The binder covered a surface of the target, an ABM domain-containing protein, where a helical stretch lay beside a β-strand and the loop leading into it. This surface offered a mix of nonpolar, polar and acidic side chains.

Target sequence: MVYTLVVHLHTKEGKDIEEKVHNKLIEASQTYMKDAEVIGWHVMQDHVDTRKWTIVERYERQSSLEIHQANPYYAEFGVYMGALLDQPLEIYQFNELDTSKPVHVE

The binder was a nanobody (VHH) with this starting sequence: EVQVVESGGGLVQPGGSLRLSCAASGFTFSDRIIKIGWYRQAPGNQHERVAIIGSDGRAYYPDSVKGRFTISRDNAKNTGYLQMNSLKSEDTAVYYCATFIQINPNRFLFYWGQGTQVTVSS

Structure prediction before any mutation:
Amino acid sequence: MVYTLVVHLHTKEGKDIEEKVHNKLIEASQTYMKDAEVIGWHVMQDHVDTRKWTIVERYERQSSLEIHQANPYYAEFGVYMGALLDQPLEIYQFNELDTSKPVHVE
Amino acid sequence: EVQVVESGGGLVQPGGSLRLSCAASGFTFSDRIIKIGWYRQAPGNQHERVAIIGSDGRAYYPDSVKGRFTISRDNAKNTGYLQMNSLKSEDTAVYYCATFIQINPNRFLFYWGQGTQVTVSS
Repeated sequence: MVYTLVVHLHTKEGKDIEEKVHNKLIEASQTYMKDAEVIGWHVMQDHVDTRKWTIVERYERQSSLEIHQANPYYAEFGVYMGALLDQPLEIYQFNELDTSKPVHVE
Repeated sequence: EVQVVESGGGLVQPGGSLRLSCAASGFTFSDRIIKIGWYRQAPGNQHERVAIIGSDGRAYYPDSVKGRFTISRDNAKNTGYLQMNSLKSEDTAVYYCATFIQINPNRFLFYWGQGTQVTVSS
């Protein structure tokens, strides 16, 4: 079952900080998409509040998180982002519903 | 607001010992620390996880520090510790604490500390 994380980030004030977060998120997406059990690693900015960011991370299964967290890049990302955010990463975890087959709704 | 602060770094001779602390503050009784991890970065190197301890108290170490480093946690104080013995020059690095905190069944917070310098030099 696909295991999905939704991660919210809030940056410190400053356009230079927002640019660093923007570029680091792109680098992270490009890095993690190379990992075998990563289905998606999507990064986005709130369409109104430029200090709000969201990551949608999609994994083949829950145990794939252990592989993801073992990537040496994981700590590099965490330390880099920790200096730029004014709030902790807020993480929600989901079992992603399989929409590939027909269903009956009563 | 929960904050994570590392302390206990410093200068020590080879063979010496240091004890790092990772204190979470601003904790409410509904917050729960699931994992505490210690990471380090030496100049010119990638970050390395040197210890992790879960809520069950089980600890894991890479071969580079196994037998020399011991992670522990005091859940009542929301504090993690890294006891570093038999220190080598290769252990010189900035050490970071990371904490994974459960707020409710599906909502988590993940904190990184600011880092504390450990220097092992004769």

Residues were numbered sequentially along each chain, not by an antibody scheme. Every structure and outcome came from comparing computed models, and nothing was measured.

At the start, the binder's third variable loop, CDR3, ran along target Pro88 to Gln93, while framework residues Tyr39, His47, Tyr96 and Trp112 rested on the helix around target Ala75 and Val79. Each round mutated the baseline, meaning the best design up to that point, and was judged against it.

## Round 1: position 106

Putting p.Asn106Asp into the binder made its predicted affinity fall sharply. In CDR3, Asn106 had only brushed target Ile91, Tyr92, Gln93 and Phe94, yet with aspartate the binder could not be placed reliably. The two side chains are similar in size, so the new charge or the missing amide may have been responsible. The mutation was dropped.

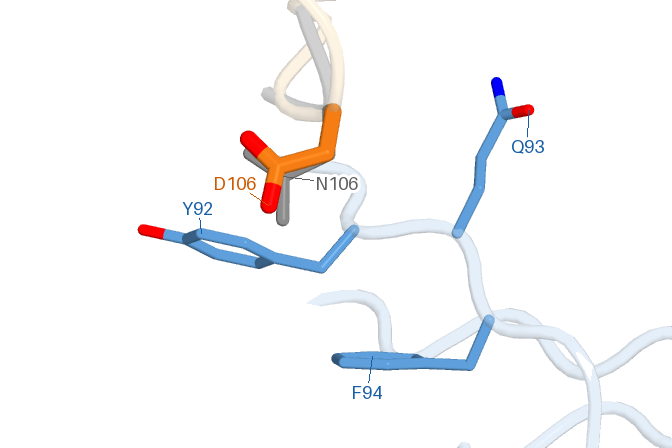
The p.Asn106Asp site, with the old side chain in gray, the new one in orange, and target Tyr92, Gln93 and Phe94 in blue. These views use one predicted model apiece and draw its polar contacts as dashes; the text goes by what most predictions agree on, which may be fewer bonds.

## Round 2: position 106

In the model, p.Asn106Phe appeared to leave the nanobody worse at binding. The ring grazed target Ile91 and Tyr92 but lacked asparagine's light contact with Gln93 and Phe94, and binder Arg107 lost its hydrogen bond to target Tyr92. The added bulk may have disturbed that neighbor. Asn106 stayed.

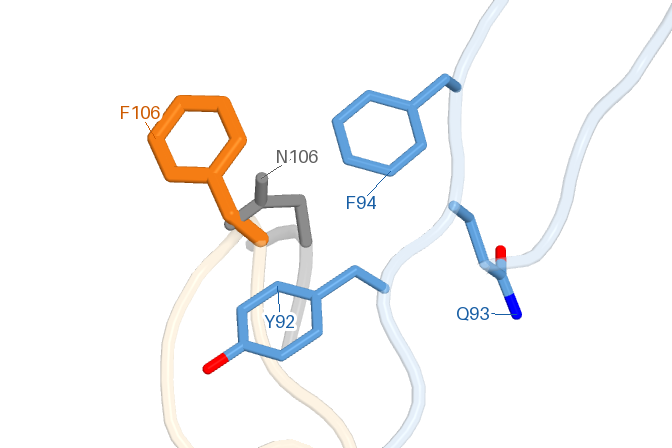
Mutation p.Asn106Phe beside target Tyr92, Gln93 and Phe94.

## Round 3: position 109

The p.Leu109Lys variant, built from the baseline, was predicted to be much the weaker binder. Leu109 in CDR3 had rested against target Pro88 and Glu90, whereas the variant had no dependable binding position. Despite the acid nearby, the site seemed to prefer a compact nonpolar group to a flexible cation. The baseline stood.

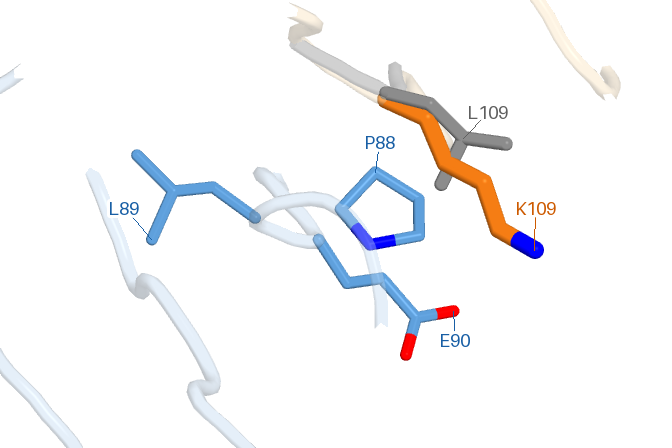
Mutation p.Leu109Lys beside target Pro88, Leu89 and Glu90.

## Round 4: position 100

The model suggested that p.Phe100Glu enhanced recognition of the target. Phe100 in CDR3 had packed against target Ile91, while glutamate only skimmed target Gln93. Trading a hydrophobic contact for so faint a touch did not explain the gain. Glu100 entered the baseline.

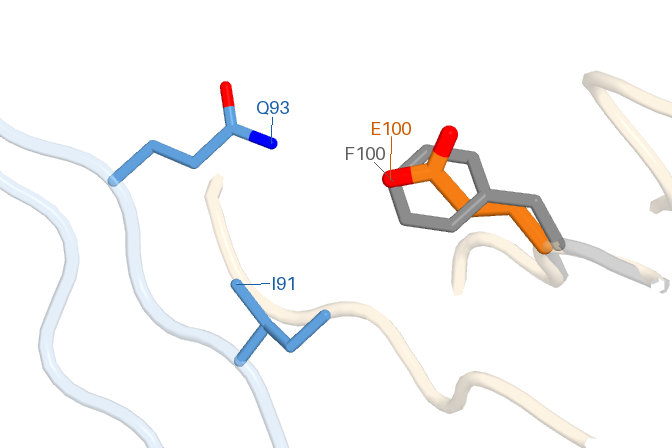
Mutation p.Phe100Glu with target Ile91 and Gln93.

## Round 5: positions 107 and 109

When p.Arg107Trp/p.Leu109Pro went into CDR3, predicted affinity fell steeply. Arg107 had lain against target Glu90 and Tyr92, with a salt bridge to the first and a hydrogen bond to the second, and Leu109 had covered target Pro88 and Glu90. The variant gave no trustworthy complex. Tryptophan removed a charge and proline restricted the backbone, but the blame could not be divided. Neither was kept.

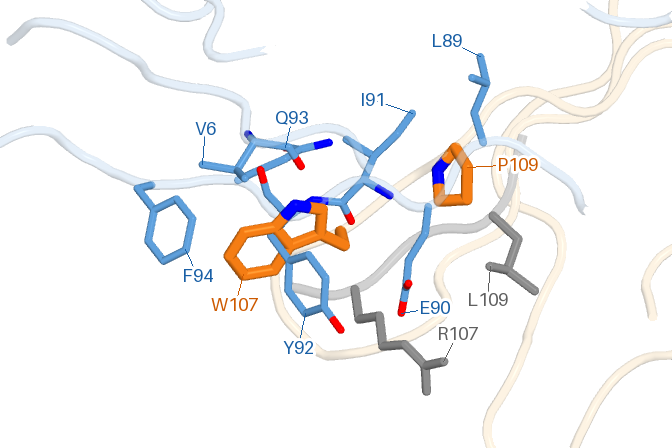
The p.Arg107Trp/p.Leu109Pro variant laid onto the earlier design's pose, with target Val6 and Leu89 through Phe94.

## Round 6: position 106

As modelled, p.Asn106Leu left the nanobody far worse at binding. Leucine still brushed target Ile91, Tyr92 and Gln93, losing only a marginal touch on Phe94. That small difference did not account for the large drop, although a preference for a neutral polar side chain would fit it. The mutation was discarded.

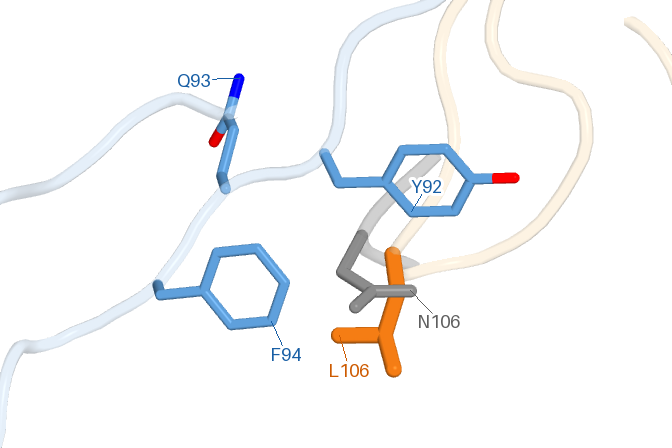
Mutation p.Asn106Leu near target Tyr92, Gln93 and Phe94.

## Round 7: position 110

Made from the baseline, the p.Phe110Pro variant was computed to be a far weaker binder. Phe110 in CDR3 had contacted target Tyr74, Leu89 and Ile91 and shared a backbone hydrogen bond with Leu89. Proline still met both aliphatic residues but lost Tyr74 and the bond. Having no backbone NH to donate, it probably broke the pairing with the target strand. Phe110 was retained.

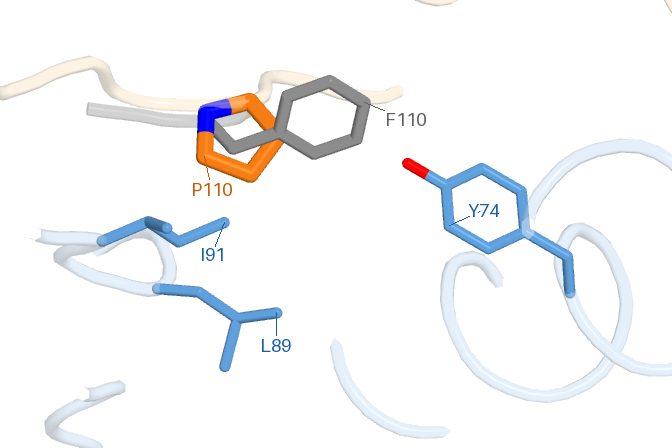
Mutation p.Phe110Pro among target Tyr74, Leu89 and Ile91.

## Round 8: position 107

The model indicated that p.Arg107Met hindered recognition. Methionine stayed against target Tyr92 but gave up arginine's hydrogen bond to it, along with the packing and salt bridge to target Glu90. Binder Phe108 gained contact with target Ile91, which did not compensate. A long side chain without the charged tip was apparently insufficient, and Arg107 remained.

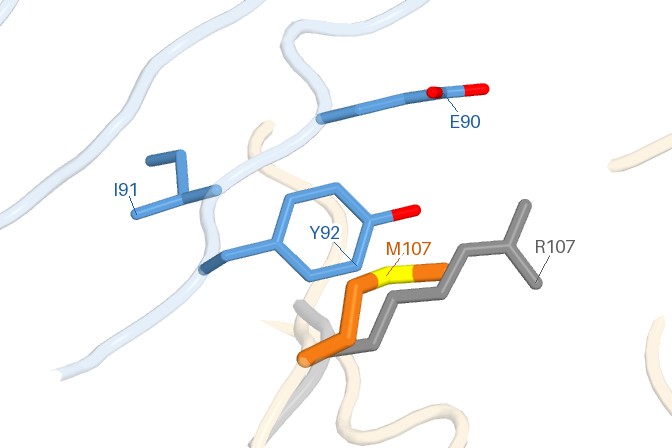
Mutation p.Arg107Met with target Glu90, Ile91 and Tyr92.

## Round 9: position 103

With p.Ile103Leu in the binder, predicted affinity held about level. Neither isomer made lasting contact with the target from this CDR3 position, which probably explained the tolerance. Binder Tyr39 lost a contact with target Tyr74 at no evident cost. The baseline kept Ile103.

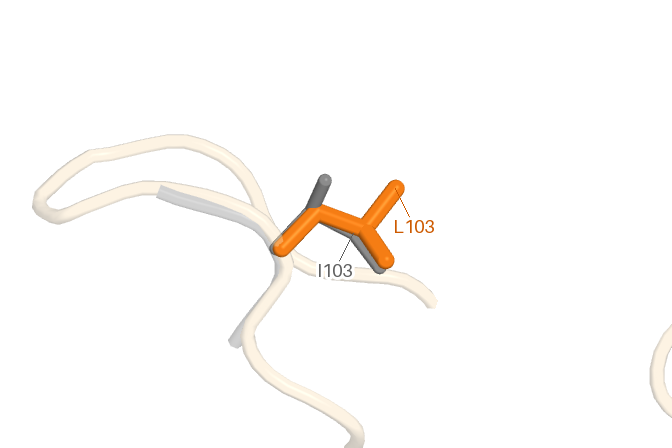
Mutation p.Ile103Leu, with no target residue near enough to draw.

## Round 10: positions 108 and 109

In the model, p.Phe108Lys/p.Leu109Arg appeared to make binding far worse. Lys108 preserved phenylalanine's backbone bond to target Ile91 and its packing on target Gln93, and added a hydrogen bond to Gln93. Arg109 remained on target Pro88 and Glu90 and formed a salt bridge with the latter. However, binder Arg107 no longer packed against target Glu90, nor binder Phe110 against target Ile91. The new polar links may have come at the expense of CDR3's overall fit. Both mutations were dropped.

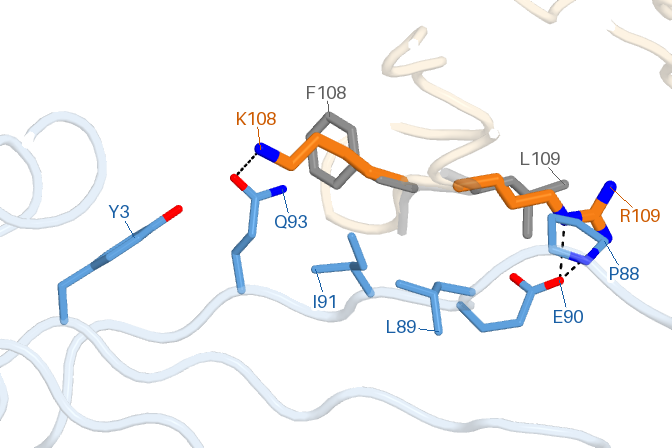
Mutations p.Phe108Lys/p.Leu109Arg with target Tyr3, Pro88 through Ile91, and Gln93.

## Round 11: position 109

The p.Leu109Arg variant was built from the same baseline and was predicted to be the weaker binder. Arginine again added a salt bridge with target Glu90 to leucine's contacts, while binder Arg107 lost its packing there and binder Phe110 came away from target Tyr74. The two arginines may have competed for one acid. The milder loss than in round 10 implied that Lys108 had done further harm in that pair. Leu109 stayed.

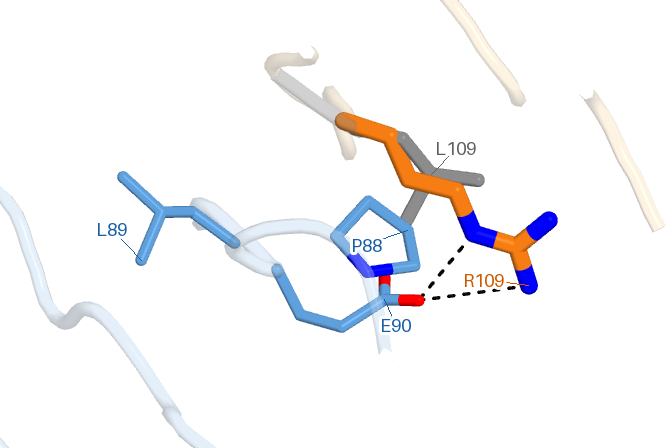
Mutation p.Leu109Arg beside target Pro88, Leu89 and Glu90.

## Round 12: positions 54 and 59

Modelling suggested that p.Gly54Arg/p.Ala59Thr improved recognition. Neither original residue, both in CDR2, had made steady contact with the target. Arg54 now reached target Glu66 in the helical region and formed a salt bridge, while Thr59 found no regular partner. The charges were complementary, but this round alone could not credit either mutation. Both joined the baseline.

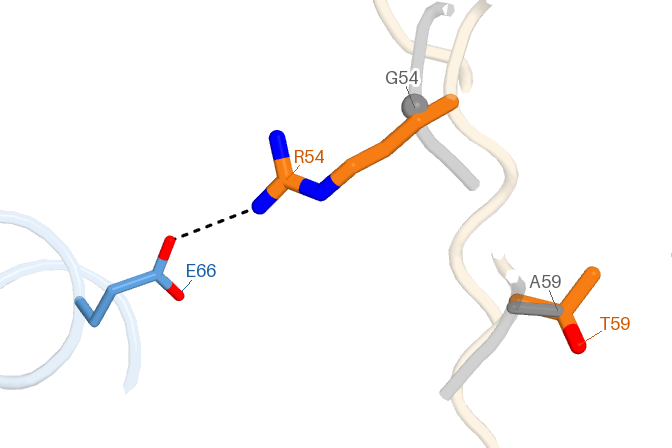
Mutations p.Gly54Arg/p.Ala59Thr with target Glu66.

## Round 13: position 109

Introducing p.Leu109Trp lowered the expected affinity. Tryptophan lay on target Pro88 and Glu90 just as leucine had, so the contacts offered no explanation. Together with the lysine and arginine results, this suggested that leucine's size and shape mattered as well as its nonpolar character. The baseline was unchanged.

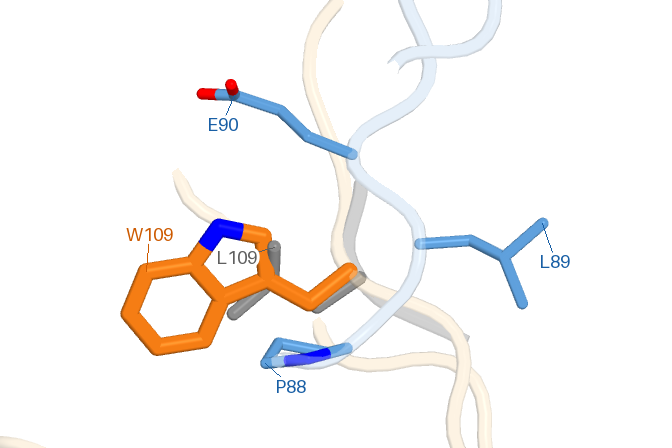
Mutation p.Leu109Trp next to target Pro88, Leu89 and Glu90.

## Round 14: position 54

In the model, the reversion p.Arg54Gly left binding about the same. Glycine lost the salt bridge to target Glu66 and made no steady contact in its place. The bridge therefore seemed dispensable with Thr59 present, pointing to a role for that binder residue in round 12 which its contacts did not explain. The baseline retained Arg54 and Thr59.

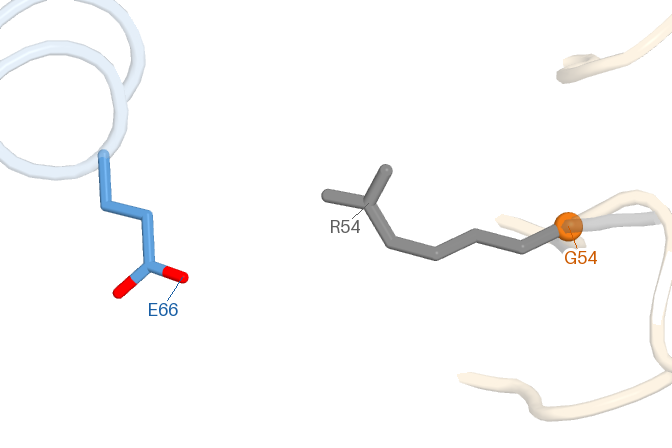
Mutation p.Arg54Gly with target Glu66.

## Round 15: position 106

The p.Asn106Leu variant, rebuilt from the current baseline, was predicted to bind more weakly. Asn106 by now formed a hydrogen bond to the backbone of target Gln93, whereas leucine merely grazed target Ile91, Tyr92 and Gln93. Losing that bond plausibly contributed, although leucine had also fared poorly before it appeared. Asn106 was kept.

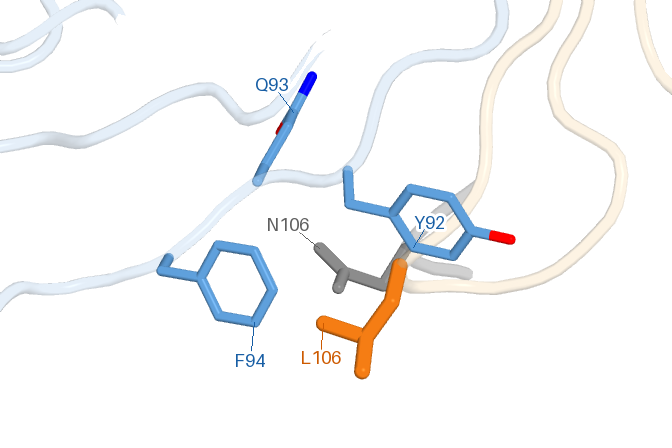
Mutation p.Asn106Leu alongside target Tyr92, Gln93 and Phe94.

## Round 16: position 110

The model suggested that p.Phe110Tyr had little effect on recognition. In this baseline, Phe110 leaned on target Tyr74 and Leu89. Tyrosine packed against target Ile91 instead and preserved the backbone bond to target Leu89. With the strand pairing intact, one set of nonpolar contacts seemed to substitute for another. The mutation was not adopted.

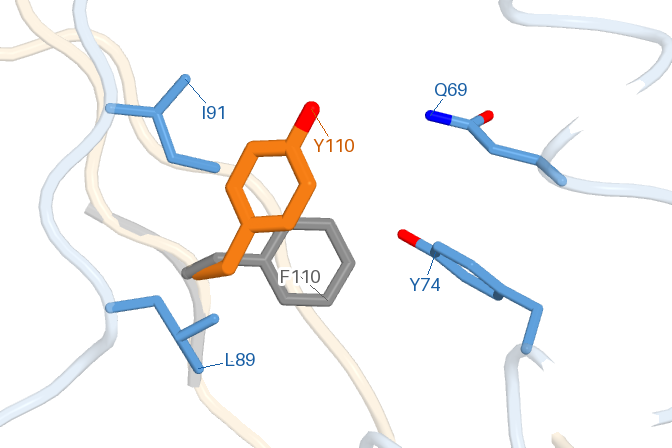
Mutation p.Phe110Tyr among target Gln69, Tyr74, Leu89 and Ile91.

## Round 17: position 106

When p.Asn106Asp was put into the current baseline, computed affinity dropped sharply. The hydrogen bond to the backbone of target Gln93 disappeared, leaving faint contact with target Ile91 and Tyr92. As in round 1, an acid seemed a poor substitute for the neutral amide, perhaps because it altered the loop's shape. The baseline stood.

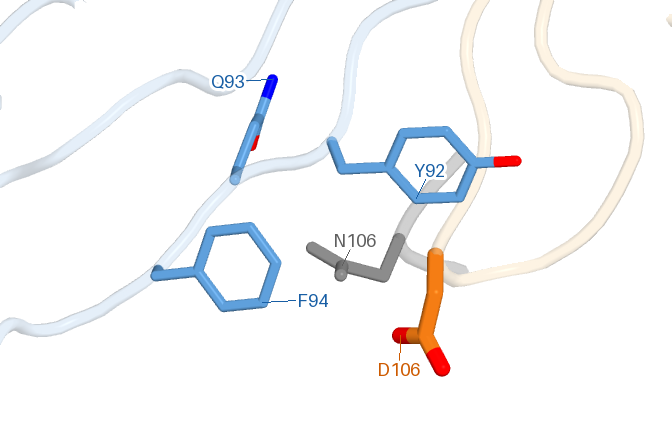
Mutation p.Asn106Asp alongside target Tyr92, Gln93 and Phe94.

## Round 18: position 110

In the model, p.Phe110Leu appeared to leave the nanobody better at binding. Leucine kept both the backbone bond and the packing with target Leu89, and exchanged contact with target Tyr74 for Ile91. Its smaller, branched side chain may have fitted those two aliphatic strand residues better than a ring did. Leu110 was carried forward.

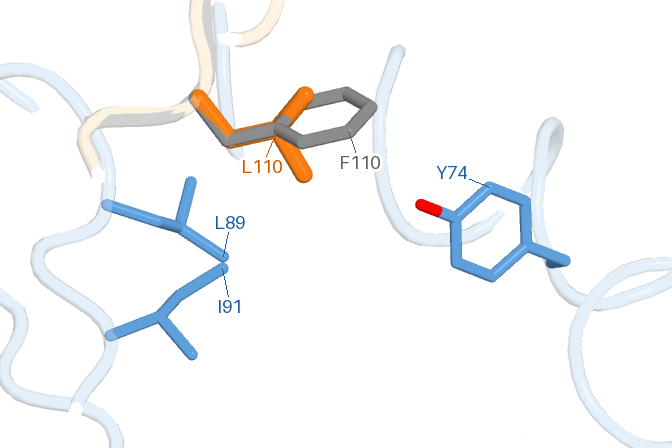
Mutation p.Phe110Leu among target Tyr74, Leu89 and Ile91.

## The resulting design

The best design carried p.Gly54Arg/p.Ala59Thr/p.Phe100Glu/p.Phe110Leu. It was predicted to bind far better than the starting nanobody, and its interface was modelled with confidence.

Final sequence: EVQVVESGGGLVQPGGSLRLSCAASGFTFSDRIIKIGWYRQAPGNQHERVAIIRSDGRTYYPDSVKGRFTISRDNAKNTGYLQMNSLKSEDTAVYYCATEIQINPNRFLLYWGQGTQVTVSS

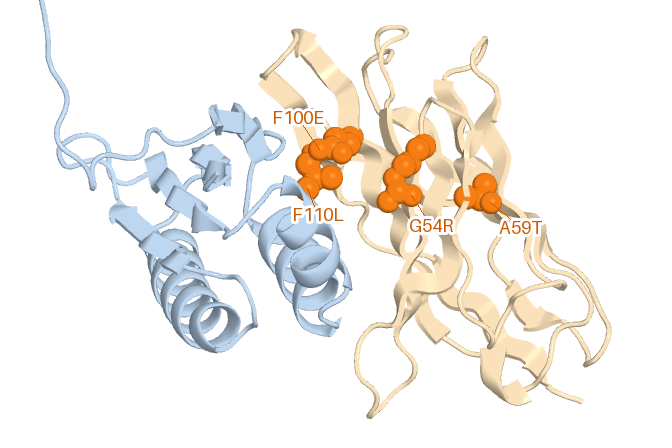
The whole final complex, with the target in pale blue, the binder in pale orange and the side chains that differ from the start as orange spheres.

## What the predictions favored

The predictions favored a CDR3 paired with the target strand, through backbone hydrogen bonds from binder Asn106, Phe108 and Leu110 to target Gln93, Ile91 and Leu89, respectively. Binder position 106 did best with asparagine's small neutral amide, and 107 with an arginine that engaged both target Glu90 and Tyr92. Medium-sized aliphatic leucine was preferred at 109 and 110, while phenylalanine at 108 had support only from a paired mutation. Framework Tyr39, His47, Tyr96 and Trp112 covered the target's helical surface, but their preferences went untested.

Elsewhere in the binder, the models preferred glutamate to phenylalanine at 100 and favored Arg54 with Thr59, although Arg54 could be reverted with little change. They disfavored proline at 110, acidic or hydrophobic replacements at 106, loss of the arginine at 107, and cationic or bulky residues at 109. An extra salt bridge did not reliably raise predicted affinity, and preserving the fit of CDR3 along the strand appeared to matter more.